The starting design was an antibody Fv directed against large ribosomal subunit protein uL18.

Target sequence: MITKLDKNASRKKRHARVRSKIAGTAQRPRLNVFRSNKYIYAQLIDDMNGVTLASASSMEKDFSVESTGNVEAATKVGETIAKRATENGLKSVVFDRGGYLYHGRVKALAEAARENGLQF

Starting design: VH: QVQLVQSGAEVKKPGASVKVSCKAFGYTFTNDFIHWVRQAPGQGLEWVGWIFPKNGFPNYAQKFQGRVTMTRDTSISTAYMELSRLRSDDTAVYYCARSPDDNFAFDIWGQGTMVTVSS VL: DIQMTQSPSSVSASVGDRVTIACRASESISNKVNWYQQRPGKAPQLLIYAASNLHSGVPSRFSGSGSGTDFTLTINSLQPEDFATYYCQQYYYAPLTFGGGTKLEIK

The two are predicted to dock like this:
């Protein structure tokens, strides 16, 4: 009986299971969202290869200089990530709201992304 | 006492990968950004990216996109930076640094980890 | 990317002197500049944040000023421990960028 190997296998299995629920691929990347106090970030992630396929944030040039962390900024980030996804031939994504409630800025980002061509 | 303690120096060949660790002491690891900044010998400072430890969300400088991965293990208050497909111009001291908010003022720095890439 | 140009690249000065180090941004960045000191063989240390705010524990002989594109770090009454390289850093747009550094040598 190999108790240590069983514990390691069990731990690795739980980690894999969590990733497979929301894990992204090159064909169906994970749309991941982060809010800081001042900025909104979005990424399309291929979890299988460990790469980011596209990104957008309100910290980029050409986003609003007066307002980088509100609903309007989140909408613009959602529009931008969707356009960049389309430019890379991506349509279908797995939405990962990053532990946030589906409300306000997170909702605005997601709805803007859908309106601009992402399916999730 | 608040501090960041990094893993030891590494010598690598071109094409290899390196993973540098940064262990936090004396503050709540999940509340603050961890940045990675490198400095080639005799050169200035170059930002590589950050990770937010609470949820593991990373943000990389475009130059490193596709070669760098930033992770953390919150159970041991440790951040990691892995840089792959190393080349000679990746030779540098790699620092981790904390910023307590998104004013990105790096108020605590690790001691640095020298990574040497040579044939 | 926002380029940060520091001048001079080096300066020699005596104890007691006033030294001013300049940092110019390639475009207007409001007050979004931090300053660091790096002593030989050591990690950088935060001096000034948001252009003019003195970080806790930093001696009052250090001050920062500027907005827009032109920023300065001033050291009044230079001390022997101020021998170091100084860097400005912007955080207005990603990626975060640093100036090329100013090496301060004490005569």
């Amino acid at each position: 009986m190999i108790t240590k190997l069983d514990k390691n296998a069990s731990r690795k299995k739980r980690h894999a299971r969590v990733r497979s629920k929301i894990a992204g691929t090159a064909q169906r990347p994970r749309l991941n969202v982060f809010r800081s106090n001042k900025y909104i970030y979005a990424q399309l992630i291929d979890d299988m290869n460990g790469v980011t396929l596209a990104s957008a944030s309100s910290m980029e040039k050409d986003f609003s200089v007066e307002s980088t962390g509100n609903v309007e900024a989140a909408t613009k980030v959602g529009e931008t990530i969707a356009k960049r996804a389309t430019e890379n031939g991506l349509k279908s994504v797995v939405f990962d709201r990053g532990g946030y409630l589906y409300h306000g800025r997170v909702k605005a980002l997601a709805e803007a992304a859908r309106e601009n061509g992402l399916q999730f | 006492q608040v501090q960041l303690v990094q893993s030891g120096a590494e010598v690598k060949k071109p094409g290899a990968s390196v993973k540098v660790s940064c262990k936090a002491f004396g503050y709540t690891f999940t509340n603050d950004f961890i940045h990675w900044v490198r400095q080639a010998p005799g050169q200035g400072l170059e930002w590589v990216g950050w990770i937010f430890p609470k949820n593991g969300f990373p943000n990389y400088a475009q130059k490193f996109q596709g070669r760098v991965t930033m992770t953390r293990d919150t159970s041991i208050s440790t951040a990691y930076m892995e840089l792959s497909r190393l080349r000679s111009d990746d030779t540098a001291v790699y620092y981790c640094a904390r910023s307590p908010d998104d004013n990105f003022a790096f108020d605590i720095w690790g001691q640095g980890t020298m990574v040497t890439v040579s044939s | 990317d926002i380029q940060m140009t520091q001048s001079p690249s080096s300066v020699s000065a005596s104890v007691g002197d006033r030294v001013t180090i300049a940092c110019r941004a390639s475009e207007s960045i409001s007050n979004k500049v931090n300053w660091y000191q790096q002593r030989p063989g050591k990690a950088p240390q935060l001096l000034i944040y948001a252009a003019s705010n003195l970080h806790s524990g930093v001696p009052s002989r250090f001050s920062g000023s500027g907005s827009g594109t032109d920023f300065t770090l001033t050291i009044n009454s230079l001390q022997p421990e101020d021998f170091a390289t100084y860097y400005c850093q912007q955080y207005y747009y990603a990626p975060l960028t640093f100036g090329g550094g100013t090496k301060l040598e004490i005569k």

All structures were computed, and every binding outcome is a prediction from a modelled interface, not a measurement. Binder residues are labelled heavy or light and numbered sequentially along each chain.

Heavy Phe33, Trp50, Phe52 and Phe57 gathered around target Phe34, with the tryptophan and the last phenylalanine also meeting Tyr41 on the target's β-sheet. Heavy Asp102 engaged the target loop from Ser36 to Tyr39, while the light chain met target Met59 to Lys61.

## Design 1

The first changes were heavy Asn55Asp/Asp102Lys and light Tyr91Phe. Heavy Asp102 had hydrogen-bonded to target Ser36 and the backbone of Asn37 and Lys38; the other two residues only grazed the target. The design ranked far worse and could not be placed reliably. Lysine probably could not replace the aspartate as a hydrogen-bond acceptor, though no change was isolated.

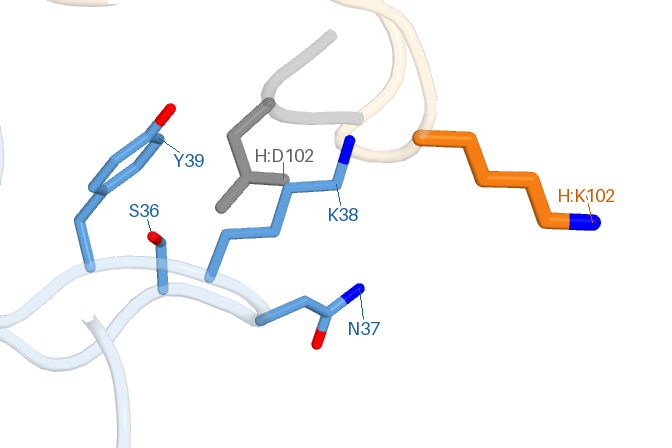
Heavy Asp102Lys overlaid on the earlier pose by target Ser36 to Tyr39, with the old side chain gray, the new orange and the target blue. Only one of the repeated predictions is pictured each time, with dashes for its possible hydrogen bonds; the text follows the consensus of the predictions, so the two can differ.

## Design 2

Heavy Asp102Thr altered the same loop contact, alongside light Tyr93Arg/Ala94Phe. The tyrosine had rested against target Glu60 and Lys61, the alanine against Met59. Predicted binding was greatly reduced, and the pose was uncertain. Losing the carboxylate or crowding target Met59 could have contributed.

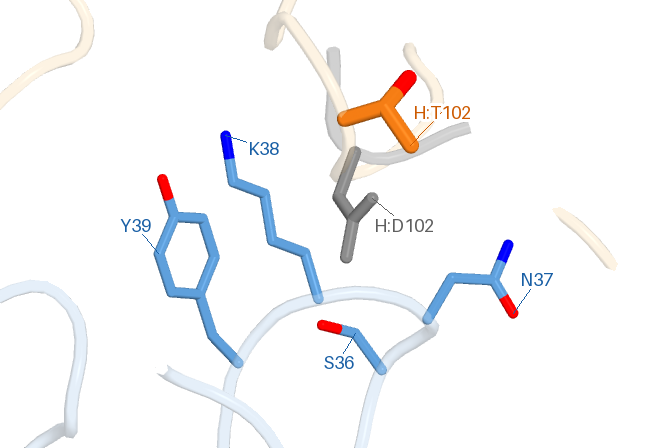
Heavy Asp102Thr beside target Ser36 to Tyr39.

## Design 3

Light Tyr93Arg recurred with heavy Pro58Ile/Asn103Pro. The proline's backbone had hydrogen-bonded to target Gln43, and the asparagine to target Lys38. This combination ranked far worse, with no dependable pose. The new proline may have distorted CDR-H3, or target Lys61 may have repelled the arginine.

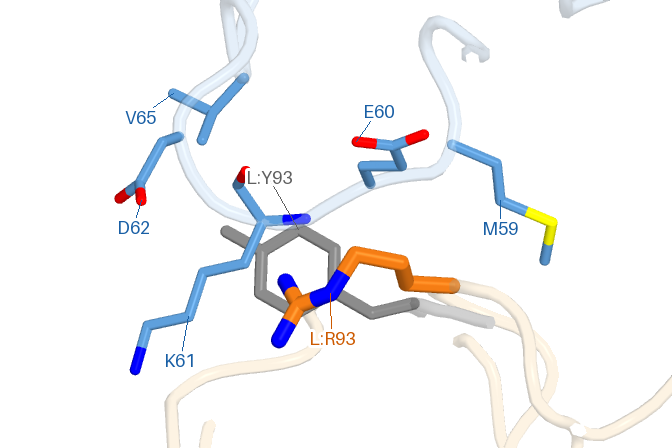
Light Tyr93Arg overlaid on the earlier pose near target Met59, Glu60 and Lys61.

## Design 4

Heavy Phe57Tyr accompanied light Glu27Asp/Tyr93Phe. The phenylalanine had covered target Asn32 to Phe34, Tyr41 and Gln43; both light residues had met target Lys61, the glutamate through a salt bridge. Predicted binding fell sharply, leaving the placement unresolved. Even conservative changes can bury a hydroxyl or pull a charge out of reach, and either might have happened here.

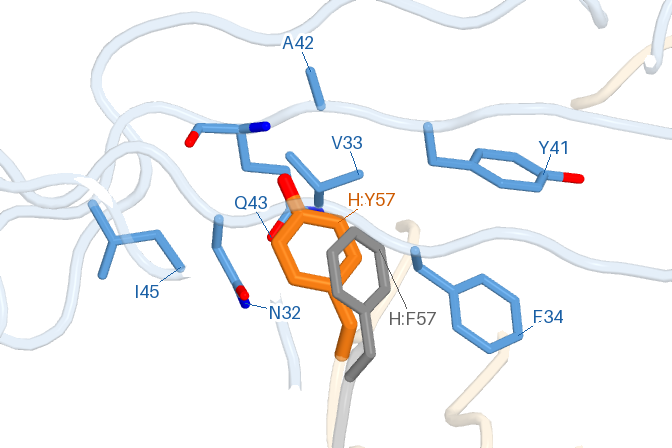
Heavy Phe57Tyr overlaid on the earlier pose near target Asn32, Phe34, Tyr41 and Gln43.

## Design 5

Light Tyr92Asn replaced a CDR-L3 residue that only brushed target Tyr39 and Met59. It ranked far worse, and no reliable complex emerged. Such faint contacts did not explain the loss.

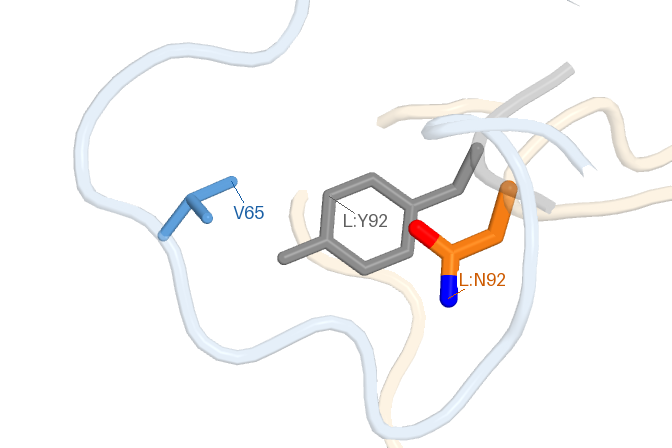
Light Tyr92Asn with target Val65.

## Design 6

Light Tyr92Lys replaced the same marginally contacting tyrosine. Predicted binding improved, making this the running best. The pose shifted, although the lysine still only skimmed target Tyr39 and Met59. An aromatic ring was evidently unnecessary, and the benefit may have come indirectly, from how the antibody sat.

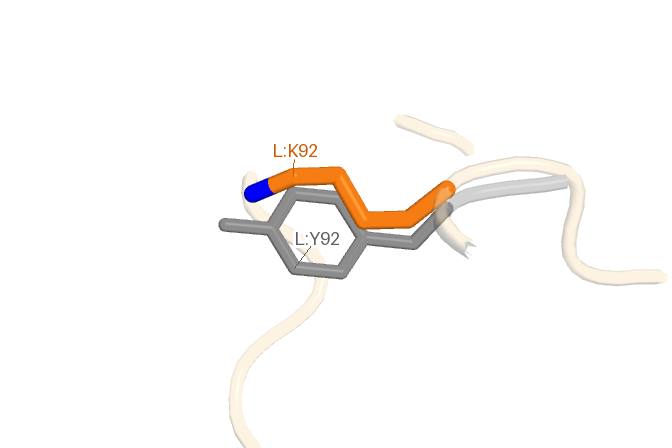
Light Tyr92Lys, with the old binder overlaid on the new pose.

## Design 7

With light Lys92 carried forward, heavy Phe33Asp/Asn55Asp/Pro58Arg followed. The phenylalanine had leaned on target Phe34, which the asparagine grazed, and the proline had contacted target Gln43. The result ranked far worse than the running best and lacked a trustworthy pose. Two carboxylates near a hydrophobic ring were plausibly costly, though the arginine may have shared responsibility.

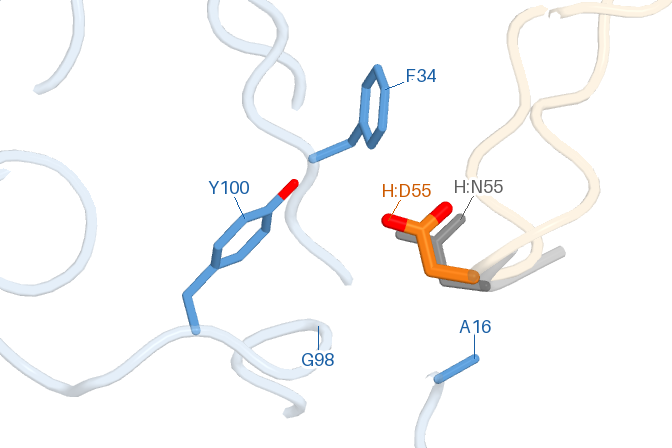
Heavy Asn55Asp overlaid on the earlier pose near target Phe34 and Tyr100.

## Design 8

Heavy Pro58Thr/Asp102Ser/Phe104Asp changed residues that had touched target Gln43, the Ser36 loop and Met59, respectively. Predicted binding was much reduced, and new contacts could not be assigned. Serine may have been too short to span the loop, and aspartate was probably a poor partner for methionine.

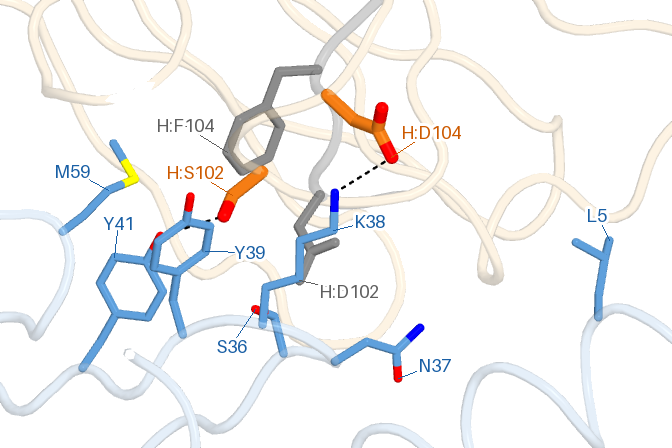
Heavy Asp102Ser/Phe104Asp with target Ser36 to Tyr39, Tyr41 and Met59.

## Design 9

Next came heavy Asn31Ile/Asn59Tyr/Ala105Phe. The first asparagine had scarcely reached target Lys4, the second lay against target Tyr41, and the alanine had no persistent contact. The design ranked better and became the running best. The new tyrosine touched target Tyr41 and Ser57, while neither other replacement made steady contact. Elsewhere, heavy Gln65 gained packing against target Thr52 and Ala54, and heavy Asp102 against target Asn37. The broader interface may have helped, but no single change could be credited.

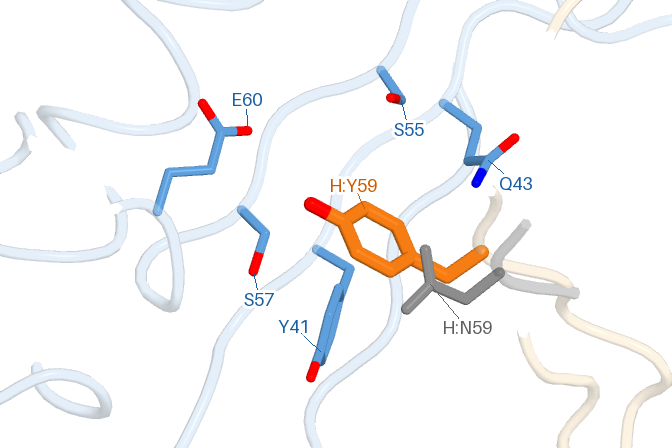
Heavy Asn59Tyr near target Tyr41 and Ser57.

## Design 10

Heavy Tyr59Ile exchanged the ring spanning target Tyr41 and Ser57 for a branched side chain. Predicted binding was reduced. Isoleucine kept only the Tyr41 contact, and heavy Gln65 lost target Ala54, although heavy Phe57 gained target Ala42. Branching close to the backbone perhaps suited this site less well than a flat, partly polar group.

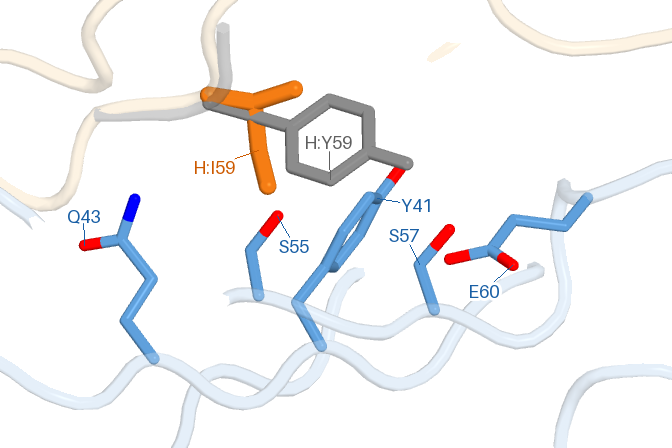
Heavy Tyr59Ile near target Tyr41 and Ser57.

## Design 11

Heavy Phe52Asp replaced one of the rings surrounding target Phe34. It ranked worse than the running best. The aspartate still touched that residue, but heavy Asp102 lost its packing against target Asn37. A carboxylate is expensive to strip of water and probably compensated poorly for the aromatic contact.

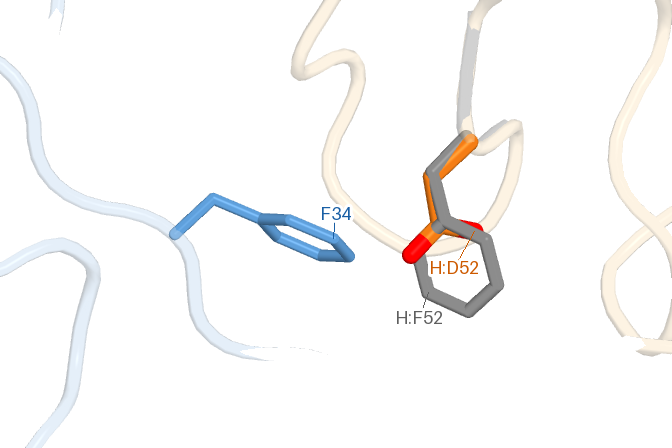
Heavy Phe52Asp beside target Phe34, with the old binder overlaid on the new pose.

## Design 12

Heavy Phe105Ala was combined with light Lys92Asn/Ala94His. Of the old residues, only light Ala94 had substantial contact, packing and pairing backbones with target Met59. Predicted binding dropped steeply. Histidine preserved both interactions and light Tyr93 gained target Glu60, but heavy Gln65 lost target Ala54 and Ser55, and heavy Asp102 its packing against target Asn37. Light Asn92 was a suspect, given design 5, but the changes could not be separated.

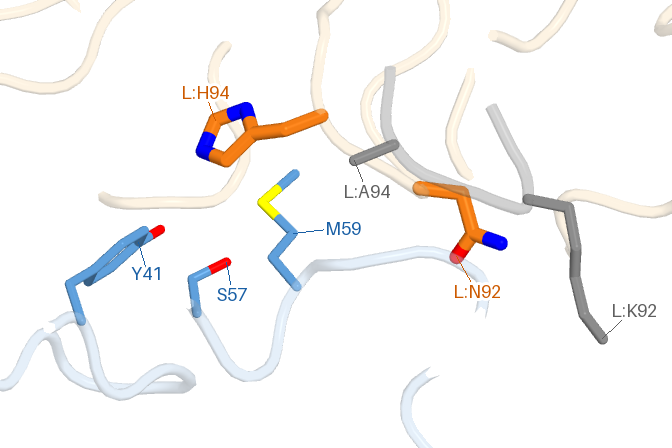
Light Lys92Asn/Ala94His with target Tyr41, Ser57 and Met59.

## Design 13

Heavy Ile31Asn/Pro53Thr/Tyr59Asn restored two starting asparagines and replaced a CDR-H2 proline. Only the tyrosine had steadily touched the target, at Tyr41 and Ser57. This design ranked better, taking over as the running best. Heavy Asn59 retained only target Tyr41, heavy Gln65 lost target Ala54, and the threonine made no lasting contact. The contacts did not explain the gain; a more favorable loop shape was one possibility.

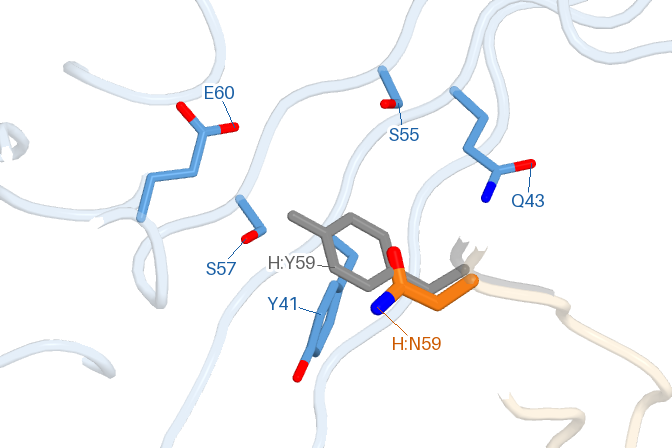
Heavy Tyr59Asn near target Tyr41 and Ser57.

## Design 14

Heavy Trp50Tyr/Asp102Leu/Phe104Thr altered the contacts with target Phe34 and Tyr41, the Ser36 loop, and Met59, respectively. It ranked far worse, without a credible pose. Leucine's side chain cannot form hydrogen bonds, and the two smaller replacements probably covered less hydrophobic surface.

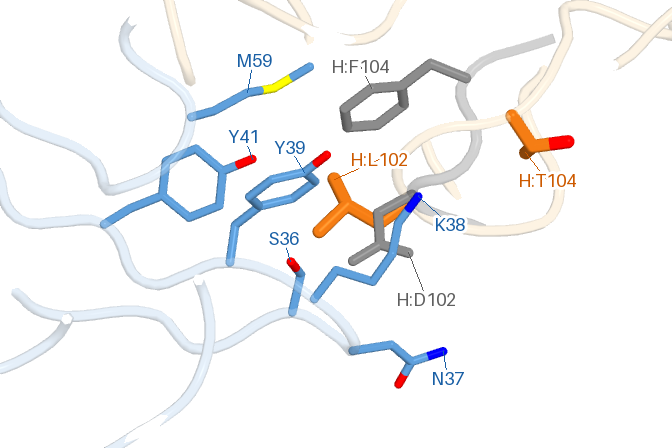
Heavy Asp102Leu/Phe104Thr overlaid on the earlier pose near target Ser36 to Tyr39, Tyr41 and Met59.

## What the predictions favored

Design 13 was the best overall. It ranked far better than the start, differing by heavy Pro53Thr/Ala105Phe and light Tyr92Lys, none of which made substantial contact with the target.

Final design: VH: QVQLVQSGAEVKKPGASVKVSCKAFGYTFTNDFIHWVRQAPGQGLEWVGWIFTKNGFPNYAQKFQGRVTMTRDTSISTAYMELSRLRSDDTAVYYCARSPDDNFFFDIWGQGTMVTVSS VL: DIQMTQSPSSVSASVGDRVTIACRASESISNKVNWYQQRPGKAPQLLIYAASNLHSGVPSRFSGSGSGTDFTLTINSLQPEDFATYYCQQYKYAPLTFGGGTKLEIK

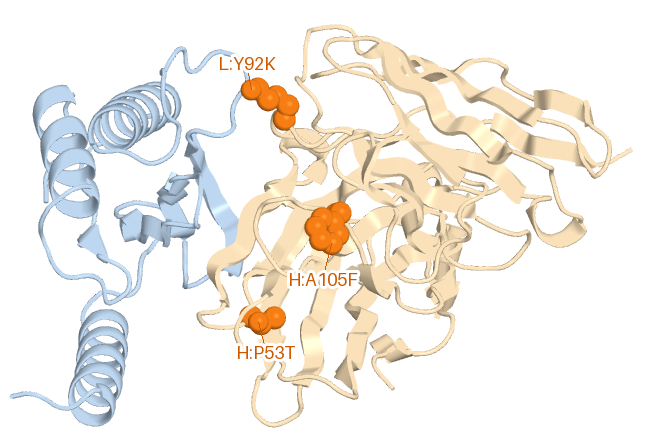
The final complex, with the target pale blue, the binder pale orange and the changed side chains as orange spheres.

The predictions favored aromatic side chains at heavy positions 33, 50, 52 and 57 over the target's Phe34 and Tyr41 patch, and aspartate at heavy 102, supported by heavy Asn103, to hydrogen-bond with the target's Ser36 loop. The best design also held target Met59 with heavy Phe104 and a small light Ala94, and paired target Lys61 with light Glu27. Heavy framework residues Tyr60, Gln65 and Thr69 extended the interface. Most of these preferences rested on modelled contacts and combined changes.

Single changes favored lysine at light 92 and argued against asparagine there, aspartate at heavy 52 and isoleucine at heavy 59. Every design replacing heavy Asp102 ranked far worse, although always alongside other changes. On balance, the predictions favored preserving the aromatic cluster and this polar anchor, keeping new charge away from target Phe34, and varying the loop residues around them.